# Nanobody variants against an aryl-sulfate sulfotransferase

The target is an aryl-sulfate sulfotransferase from Alphaproteobacteria.

Target sequence: MKSPVVKRSIVIAGHKTSVSLEDAFWKALKEIAAARHVTLSDLVSTIDSERRHGNLSSAIRLFVLEHYRTGGAPASSSSGPEATERSPQSALRAS

Starting nanobody, numbered sequentially along the chain: QVQLQESGGGLVQPGGSLRLSCAASGFDFSKKSMNWVRQAPEKGLEWVSAIIARSGSTYYKDSVKGRFTVSRDNAKNTLYLQMNSLKPEDAAQYYCAKINDYYPGYIEYRGQGTQVTVSS

Computed backbone of the complex, before any changes:
């Protein structure tokens, strides 16, 4: 099955930026933003600001992959378990 | 080494104000979205506020909207929380935190916290 890469424009911190993503990644990114009760722009801004790759589209694909590969939970127990029960960003829009 | 050091807590009367500070080191602070979380005695950790890297968008728990203001100074690697109109239910240990981008229920780093006490 082939999924063409589609070029899309988004605004990050007041700057128009272009990303090239297959539709599945774009849709997944929107779903993650909605689940976290943040704007798509703010989610991408976080990914962009922390990326170690020279390519934002690649950073987004890796972010989406990691999110679903782990089911939203860390691979190790080094984090405190109390923090895992409440997503601060998911709670932003709960009221 | 990543370090987060909160300060500015104290005793305040209801209706009063405090400004918390969090000094960050050991990572590129300007590229990280930052959060305030708090813990009252015998309660779990409660998210309070966030400020998004680059965009500067701010997010608040509903019960503190209009009373608290989160801000940052990237030149000083410092996160702030201005708390106005403080109520007894705001009394807690307040922590500056970096929350994991992939697992938003997990805290990657936090400091030792600063105590806020509200009493008449």
């Amino acid at each position: 099955m082939k999924s063409p890469v589609v070029k899309r424009s988004i605004v990050i911190a007041g700057h128009k930026t272009s990303v090239s993503l297959e539709d599945a990644f774009w849709k997944a990114l929107k779903e993650i933003a909605a689940a976290r009760h943040v704007t798509l722009s703010d989610l991408v801004s976080t990914i962009d600001s922390e990326r170690r790759h020279g390519n934002l589209s690649s950073a987004i694909r890796l972010f989406v992959l990691e999110h679903y590969r782990t089911g939203g939970a860390p691979a190790s127990s080094s984090s405190g378990p109390e923090a895992t029960e409440r997503s601060p960003q998911s709670a932003l829009r709960a009221s | 080494q990543v370090q987060l050091q909160e300060s500015g807590g104290g005793l305040v009367q209801p209706g009063g104000s405090l400004r918390l500070s969090c000094a960050a080191s050991g990572f590129d602070f300007s590229k990280k979205s930052m959060n305030w979380v708090r813990q009252a005695p015998e309660k779990g950790l409660e998210w309070v506020s966030a400020i998004i890297a680059r965009s500067g968008s701010t997010y608040y728990k509903d019960s503190v909207k209009g009373r608290f203001t989160v801000s940052r100074d990237n030149a000083k690697n410092t996160l702030y929380l201005q708390m106005n109109s403080l109520k007894p239910e705001d009394a807690a240990q307040y922590y500056c935190a970096k929350i994991n981008d992939y697992y938003p229920g997990y805290i990657e780093y936090r400091g030792q916290g600063t105590q806020v006490t509200v009493s008449s």

All structures and binding outcomes here are computed predictions, and none comes from an experiment.

## 1. I52P

Changing I52 to proline in the binder's CDR2 makes the modelled interaction much weaker. The isoleucine rests against target D42, and with proline the nanobody cannot be placed reliably. Proline restricts the backbone and removes its amide hydrogen, which may distort the start of the loop. The starting sequence remains the working design.

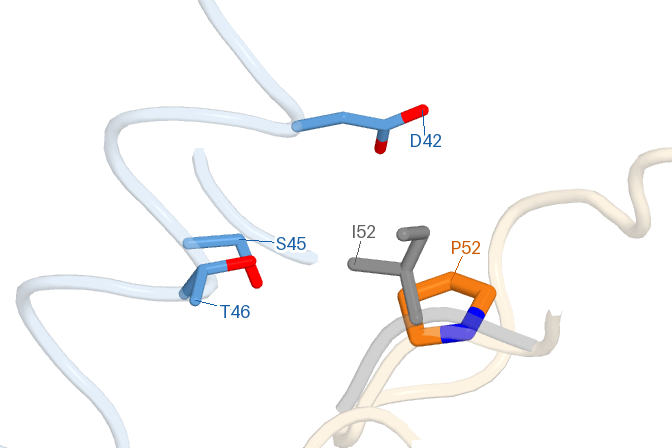
I52P overlaid on the earlier pose near target D42, S45 and T46, with the old side chain gray, the new one orange and target residues blue. These views use one predicted model apiece and draw its polar contacts as dashes; the discussion ignores those that don't recur across predictions.

## 2. I107W

I107W, in CDR3, is predicted to be strongly deleterious and is dropped. Binder I107 has no consistent contact with the target, and the variant has no dependable binding mode, so contacts do not explain the loss. The bulky tryptophan may disturb how the loop folds.

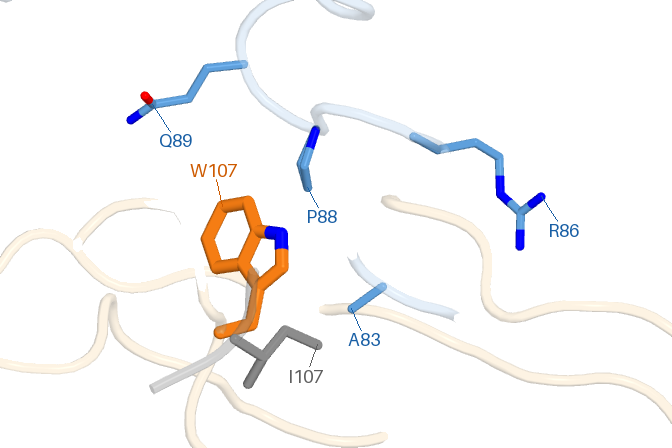
I107W overlaid on the earlier pose, with target A83, R86, P88 and Q89.

## 3. K32S and Y102F

With K32S in CDR1 and Y102F in CDR3, the design is predicted to bind worse, and neither change is kept. Binder K32 forms a salt bridge with target E50, while Y102 lies against target F63 and E66 and has a backbone hydrogen bond to R36. The variant's placement is uncertain. Serine cannot supply the charge pair, but this design alone does not separate the changes.

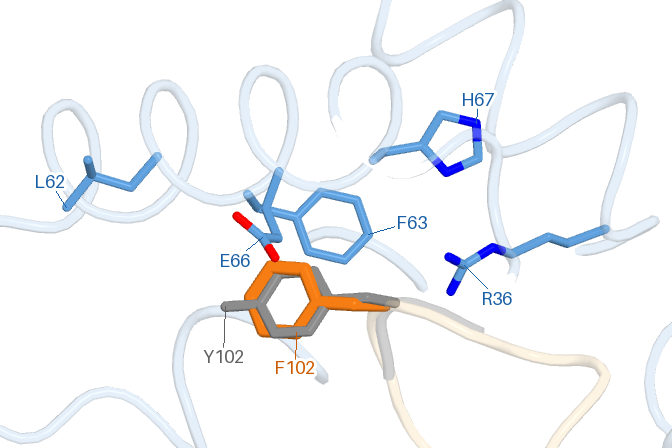
Y102F beside target R36, F63, E66 and H67.

## 4. K31G and I52V

Together, K31G in CDR1 and I52V in CDR2 are expected to reduce affinity sharply, so the working design stands. Binder K31 touches target S49 and makes a backbone hydrogen bond to it, and I52 meets target D42. No trustworthy complex emerges for the variant. A looser CDR1, a shorter side chain at 52, or both could be responsible.

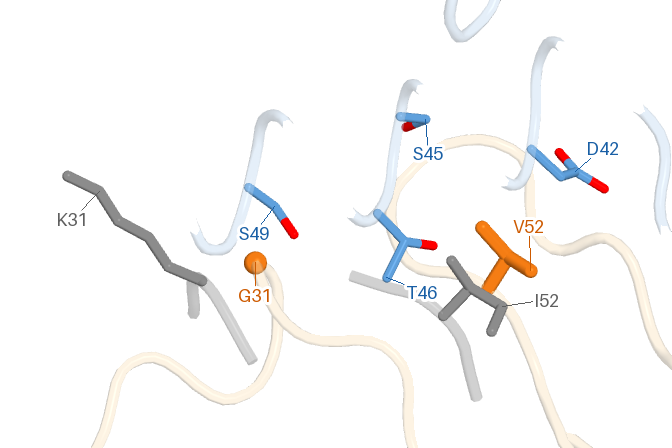
K31G and I52V near target D42, S45, T46 and S49.

## 5. K32R and P104L

The modelled interaction gets far weaker when K32R in CDR1 is paired with P104L in CDR3, and both are discarded. Beforehand, binder K32 pairs with target E50 and P104 sits against target R36 and S87; afterwards, the contacts cannot be assigned. Arginine keeps the charge but alters its geometry, and leucine releases the proline's backbone constraint. Either could matter.

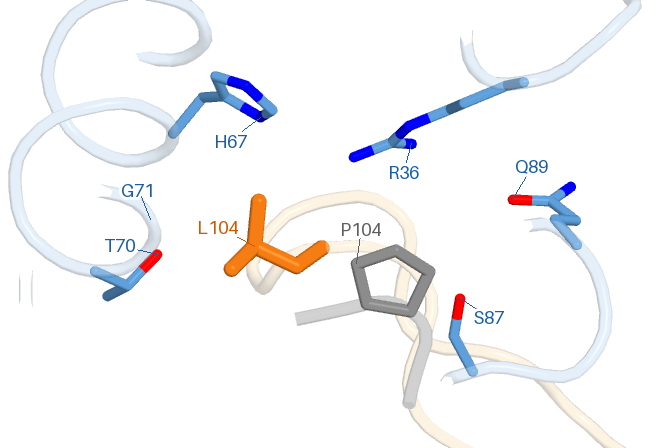
P104L among target R36, H67, T70 and S87.

## 6. Y102F

Alone, Y102F is predicted to be neutral and is not adopted. The phenylalanine still lies against target F63 and E66, although the backbone hydrogen bond to R36 is absent. The ring therefore seems sufficient without its hydroxyl. This points to K32S, alone or in combination, as the source of the loss in design 3.

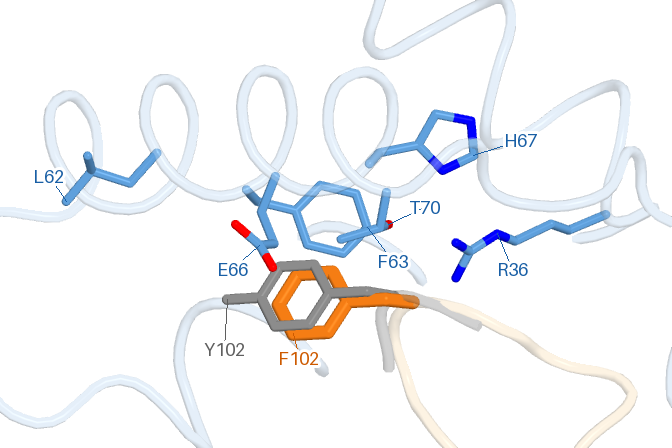
Y102F with target R36, F63, E66 and T70.

## 7. Y103G

Y103G, in CDR3, is predicted to bind much worse and is set aside. The tyrosine hydrogen bonds to target E66, T70 and the backbone of A73, and lies along T70, G72, A73 and P74. The glycine variant has no well-defined position on the target. Lost contacts are only one possible cause, since glycine may also leave the loop too flexible.

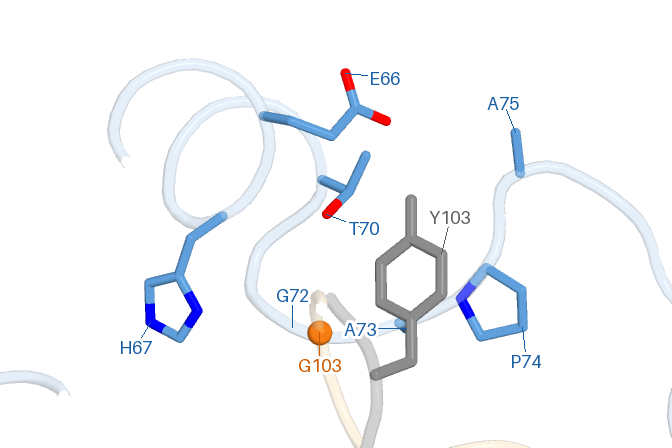
Y103G overlaid on the earlier pose, by target E66, T70, G72, A73 and P74.

## 8. Y102Q and Y103L

Replacing the neighboring CDR3 tyrosines through Y102Q and Y103L is predicted to be highly deleterious. The original rings cover target F63, E66 and much of the stretch from T70 to P74, whereas the variant cannot be positioned with confidence. Glutamine may be a poor partner for F63, and leucine cannot form side-chain hydrogen bonds, but their effects are not separable. The working design is unchanged.

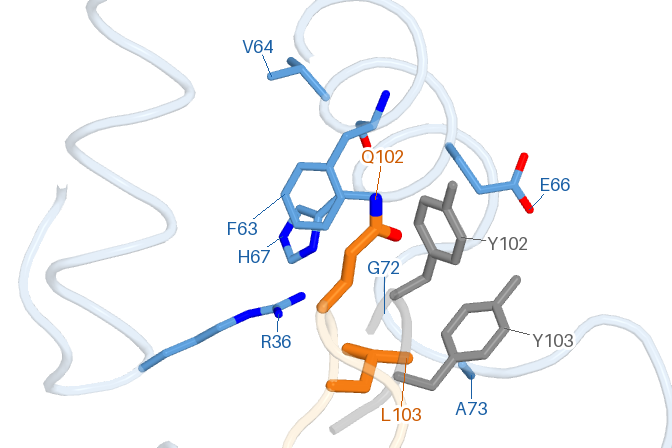
Y102Q and Y103L overlaid on the earlier pose, near target R36, F63, E66 and A73.

## 9. Y59P

A large drop in affinity is expected from Y59P in CDR2, so the tyrosine stays. It leans on target V38 and D42 and hydrogen bonds to D42, while the variant yields no reliable complex. Proline removes the aromatic ring and hydroxyl and may also disrupt the local backbone.

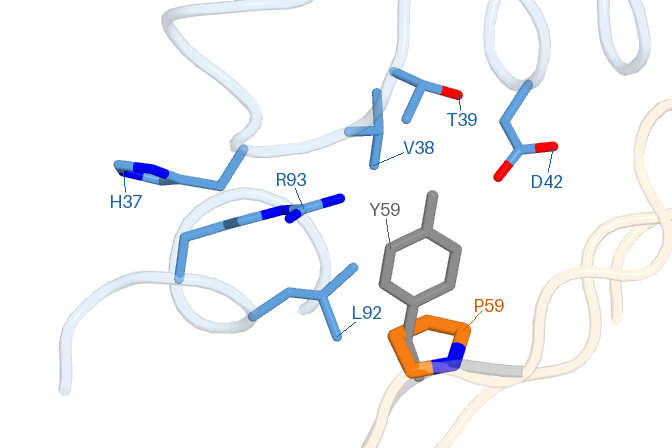
Y59P overlaid on the earlier pose, with target H37, V38, T39 and D42.

## 10. K32N

K32N makes the modelled interaction much weaker and is not retained. The CDR1 lysine rests on target E50 and forms a salt bridge with it; with asparagine, the binding mode is unresolved. Along with design 3, this suggests that a short, neutral side chain is a poor match for the glutamate.

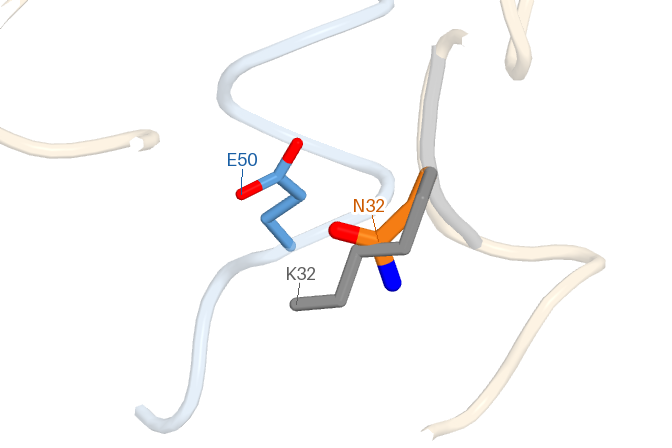
K32N overlaid on the earlier pose, opposite target E50.

## 11. Y103R

Y103R is expected to enhance affinity and gives the new working design. The nanobody settles differently, and the tyrosine's hydrogen bonds and broad contact give way to an arginine resting against target T70. These sparser contacts do not explain the gain. They do suggest that Y103G suffers more from loop flexibility, or from having no side chain, than from losing the tyrosine's particular interactions.

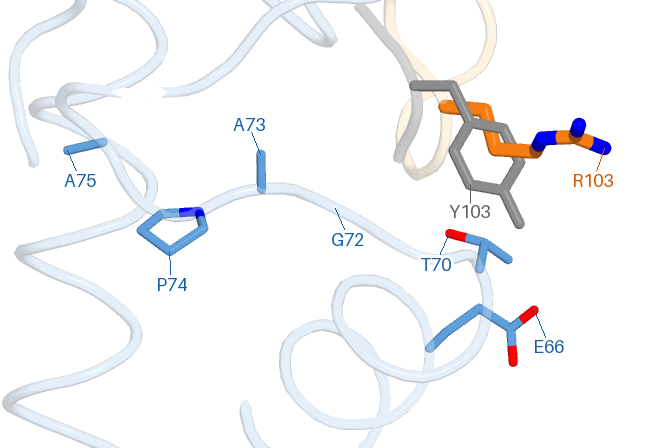
Y103R near target E66, T70, G72, A73 and P74.

## 12. S33T and R103N

Adding S33T in CDR1 and R103N in CDR3 gives a design predicted to bind better, and both are carried forward. Binder T33 keeps the serine's hydrogen bond to target T46 and adds a backbone hydrogen bond to E50. Where R103 rests on target T70, N103 only grazes T70 and G71.

As the nanobody repositions, its Y102 gains a backbone hydrogen bond to target R36, and its K32 loses the salt bridge to E50, so that bridge is apparently not essential in every pose. Threonine's branched side chain may steady CDR1, but neither change can be credited alone.

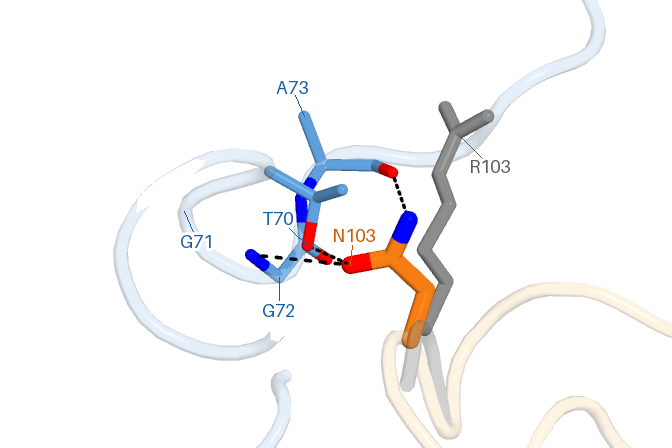
R103N beside target T70, G71, G72 and A73.

## 13. R54G

With R54G in CDR2, the modelled interaction gets stronger, and the change joins the working design. The arginine forms a salt bridge with target D48 and touches S49, whereas glycine makes a backbone hydrogen bond to S49. The binder moves again, and its K31 gives up its own backbone hydrogen bond to S49. Glycine may let the loop fit this helix closely enough to outweigh the lost charge pair.

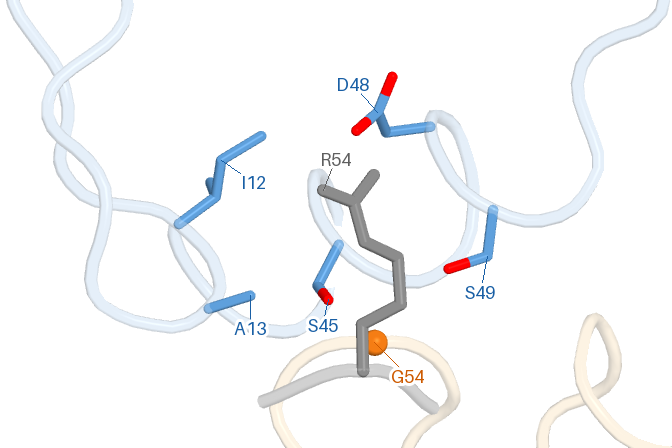
R54G near target A13, S45, D48 and S49.

## 14. S55M

S55M, in CDR2, is predicted to be strongly deleterious and is left out. The serine touches target A13, hydrogen bonds to D42 and makes a backbone hydrogen bond to S45. The variant has no convincing placement. Methionine lacks a hydroxyl to offer the aspartate and is probably too long for this space.

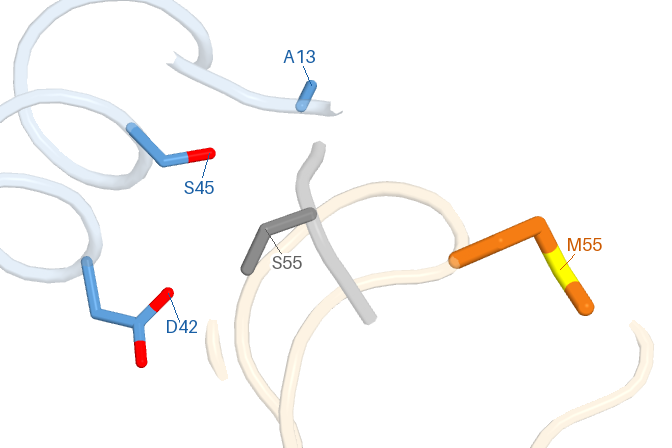
S55M overlaid on the earlier pose, with target A13, D42 and S45.

## 15. Y59W

The Y59W design is predicted to bind far worse, so CDR2 keeps its tyrosine. In the working design, Y59 lies against target V38 and D42 and hydrogen bonds to D42 and the backbone of T39. With tryptophan, the arrangement becomes uncertain. Taken with Y59P, this suggests that the site favors tyrosine's size and hydroxyl, and that aromatic character is not enough.

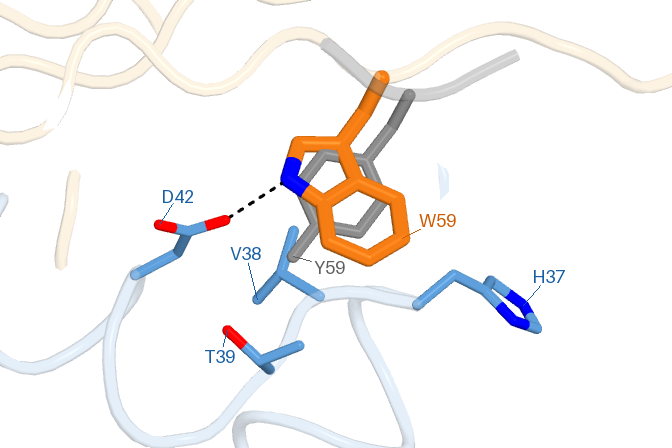
Y59W beside target H37, V38, T39 and D42.

## 16. G105M

Predicted binding is about the same with G105M in CDR3, and the glycine stays. G105 only brushes target S87 and A91, while M105 forms a hydrogen bond from its backbone to that of S87. That bond does not use the methionine side chain, which appears to be tolerated without adding much.

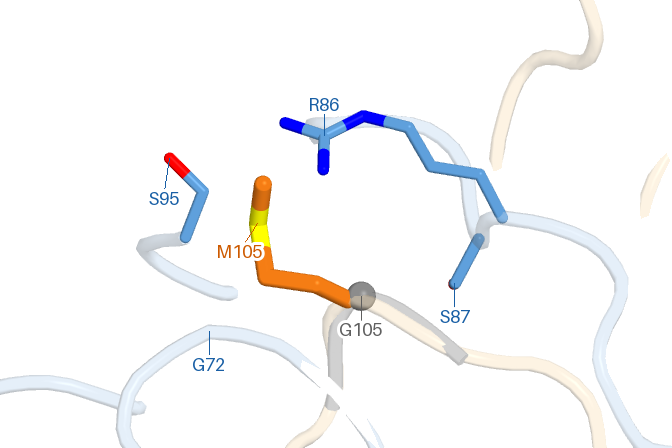
G105M with the earlier binder overlaid on the new pose, near target G72, R86, S87 and S95.

## 17. S55Y and P104W

Combining S55Y in CDR2 with P104W in CDR3 is expected to reduce affinity greatly, and neither is kept. Binder S55 engages target A13, D42 and S45, and P104 sits against target R36; the variant's contacts cannot be determined. Crowding at 55 would agree with S55M, though replacing the proline may also contribute.

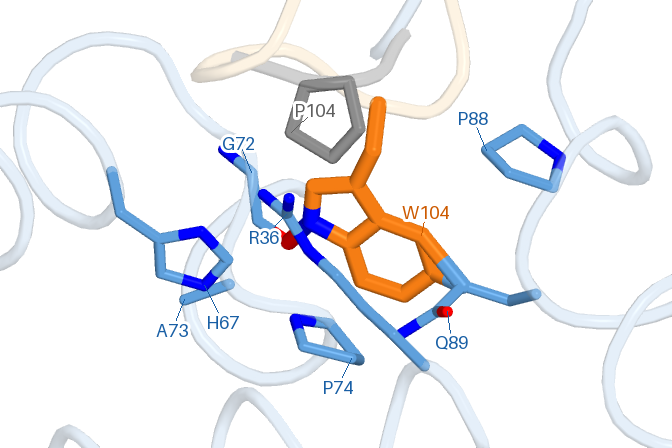
P104W among target R36, H67, P74 and P88.

## The final design and what the target favors

The best design overall is design 13, which differs from the start by S33T, R54G and Y103N and is predicted to bind far better.

Final sequence: QVQLQESGGGLVQPGGSLRLSCAASGFDFSKKTMNWVRQAPEKGLEWVSAIIAGSGSTYYKDSVKGRFTVSRDNAKNTLYLQMNSLKPEDAAQYYCAKINDYNPGYIEYRGQGTQVTVSS

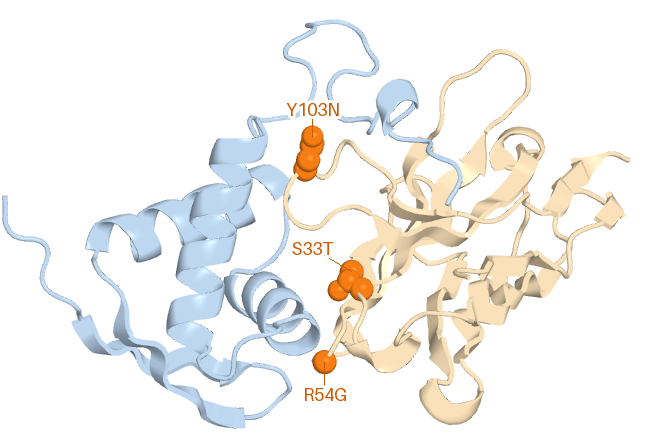
The final complex, with the target pale blue, the binder pale orange and side chains that differ from the start as orange spheres.

The predictions favor a close, polar fit to the target helix bearing D42, S45, T46, S49 and E50. In the binder's CDR2, this means hydroxyl side chains at S55, S57 and Y59 around target D42, with I52 alongside, and small residues at 53 and 54 whose backbones reach target S45 and S49. Binder T33 hydrogen bonds to target T46. Lysines at 32 and 98 complement target E50, and both form salt bridges with it in the final model.

In CDR3, the models favor an aromatic ring at 102 against target F63 and E66. They also retain P104 against target R36, although that proline is never changed alone. Position 103 accepts arginine or, alongside T33, asparagine, and 105 tolerates methionine.

The predictions argue against proline at 52 or 59, tryptophan at 59 or 107, bulky residues at 55, short neutral residues at 32, and glycine at 103.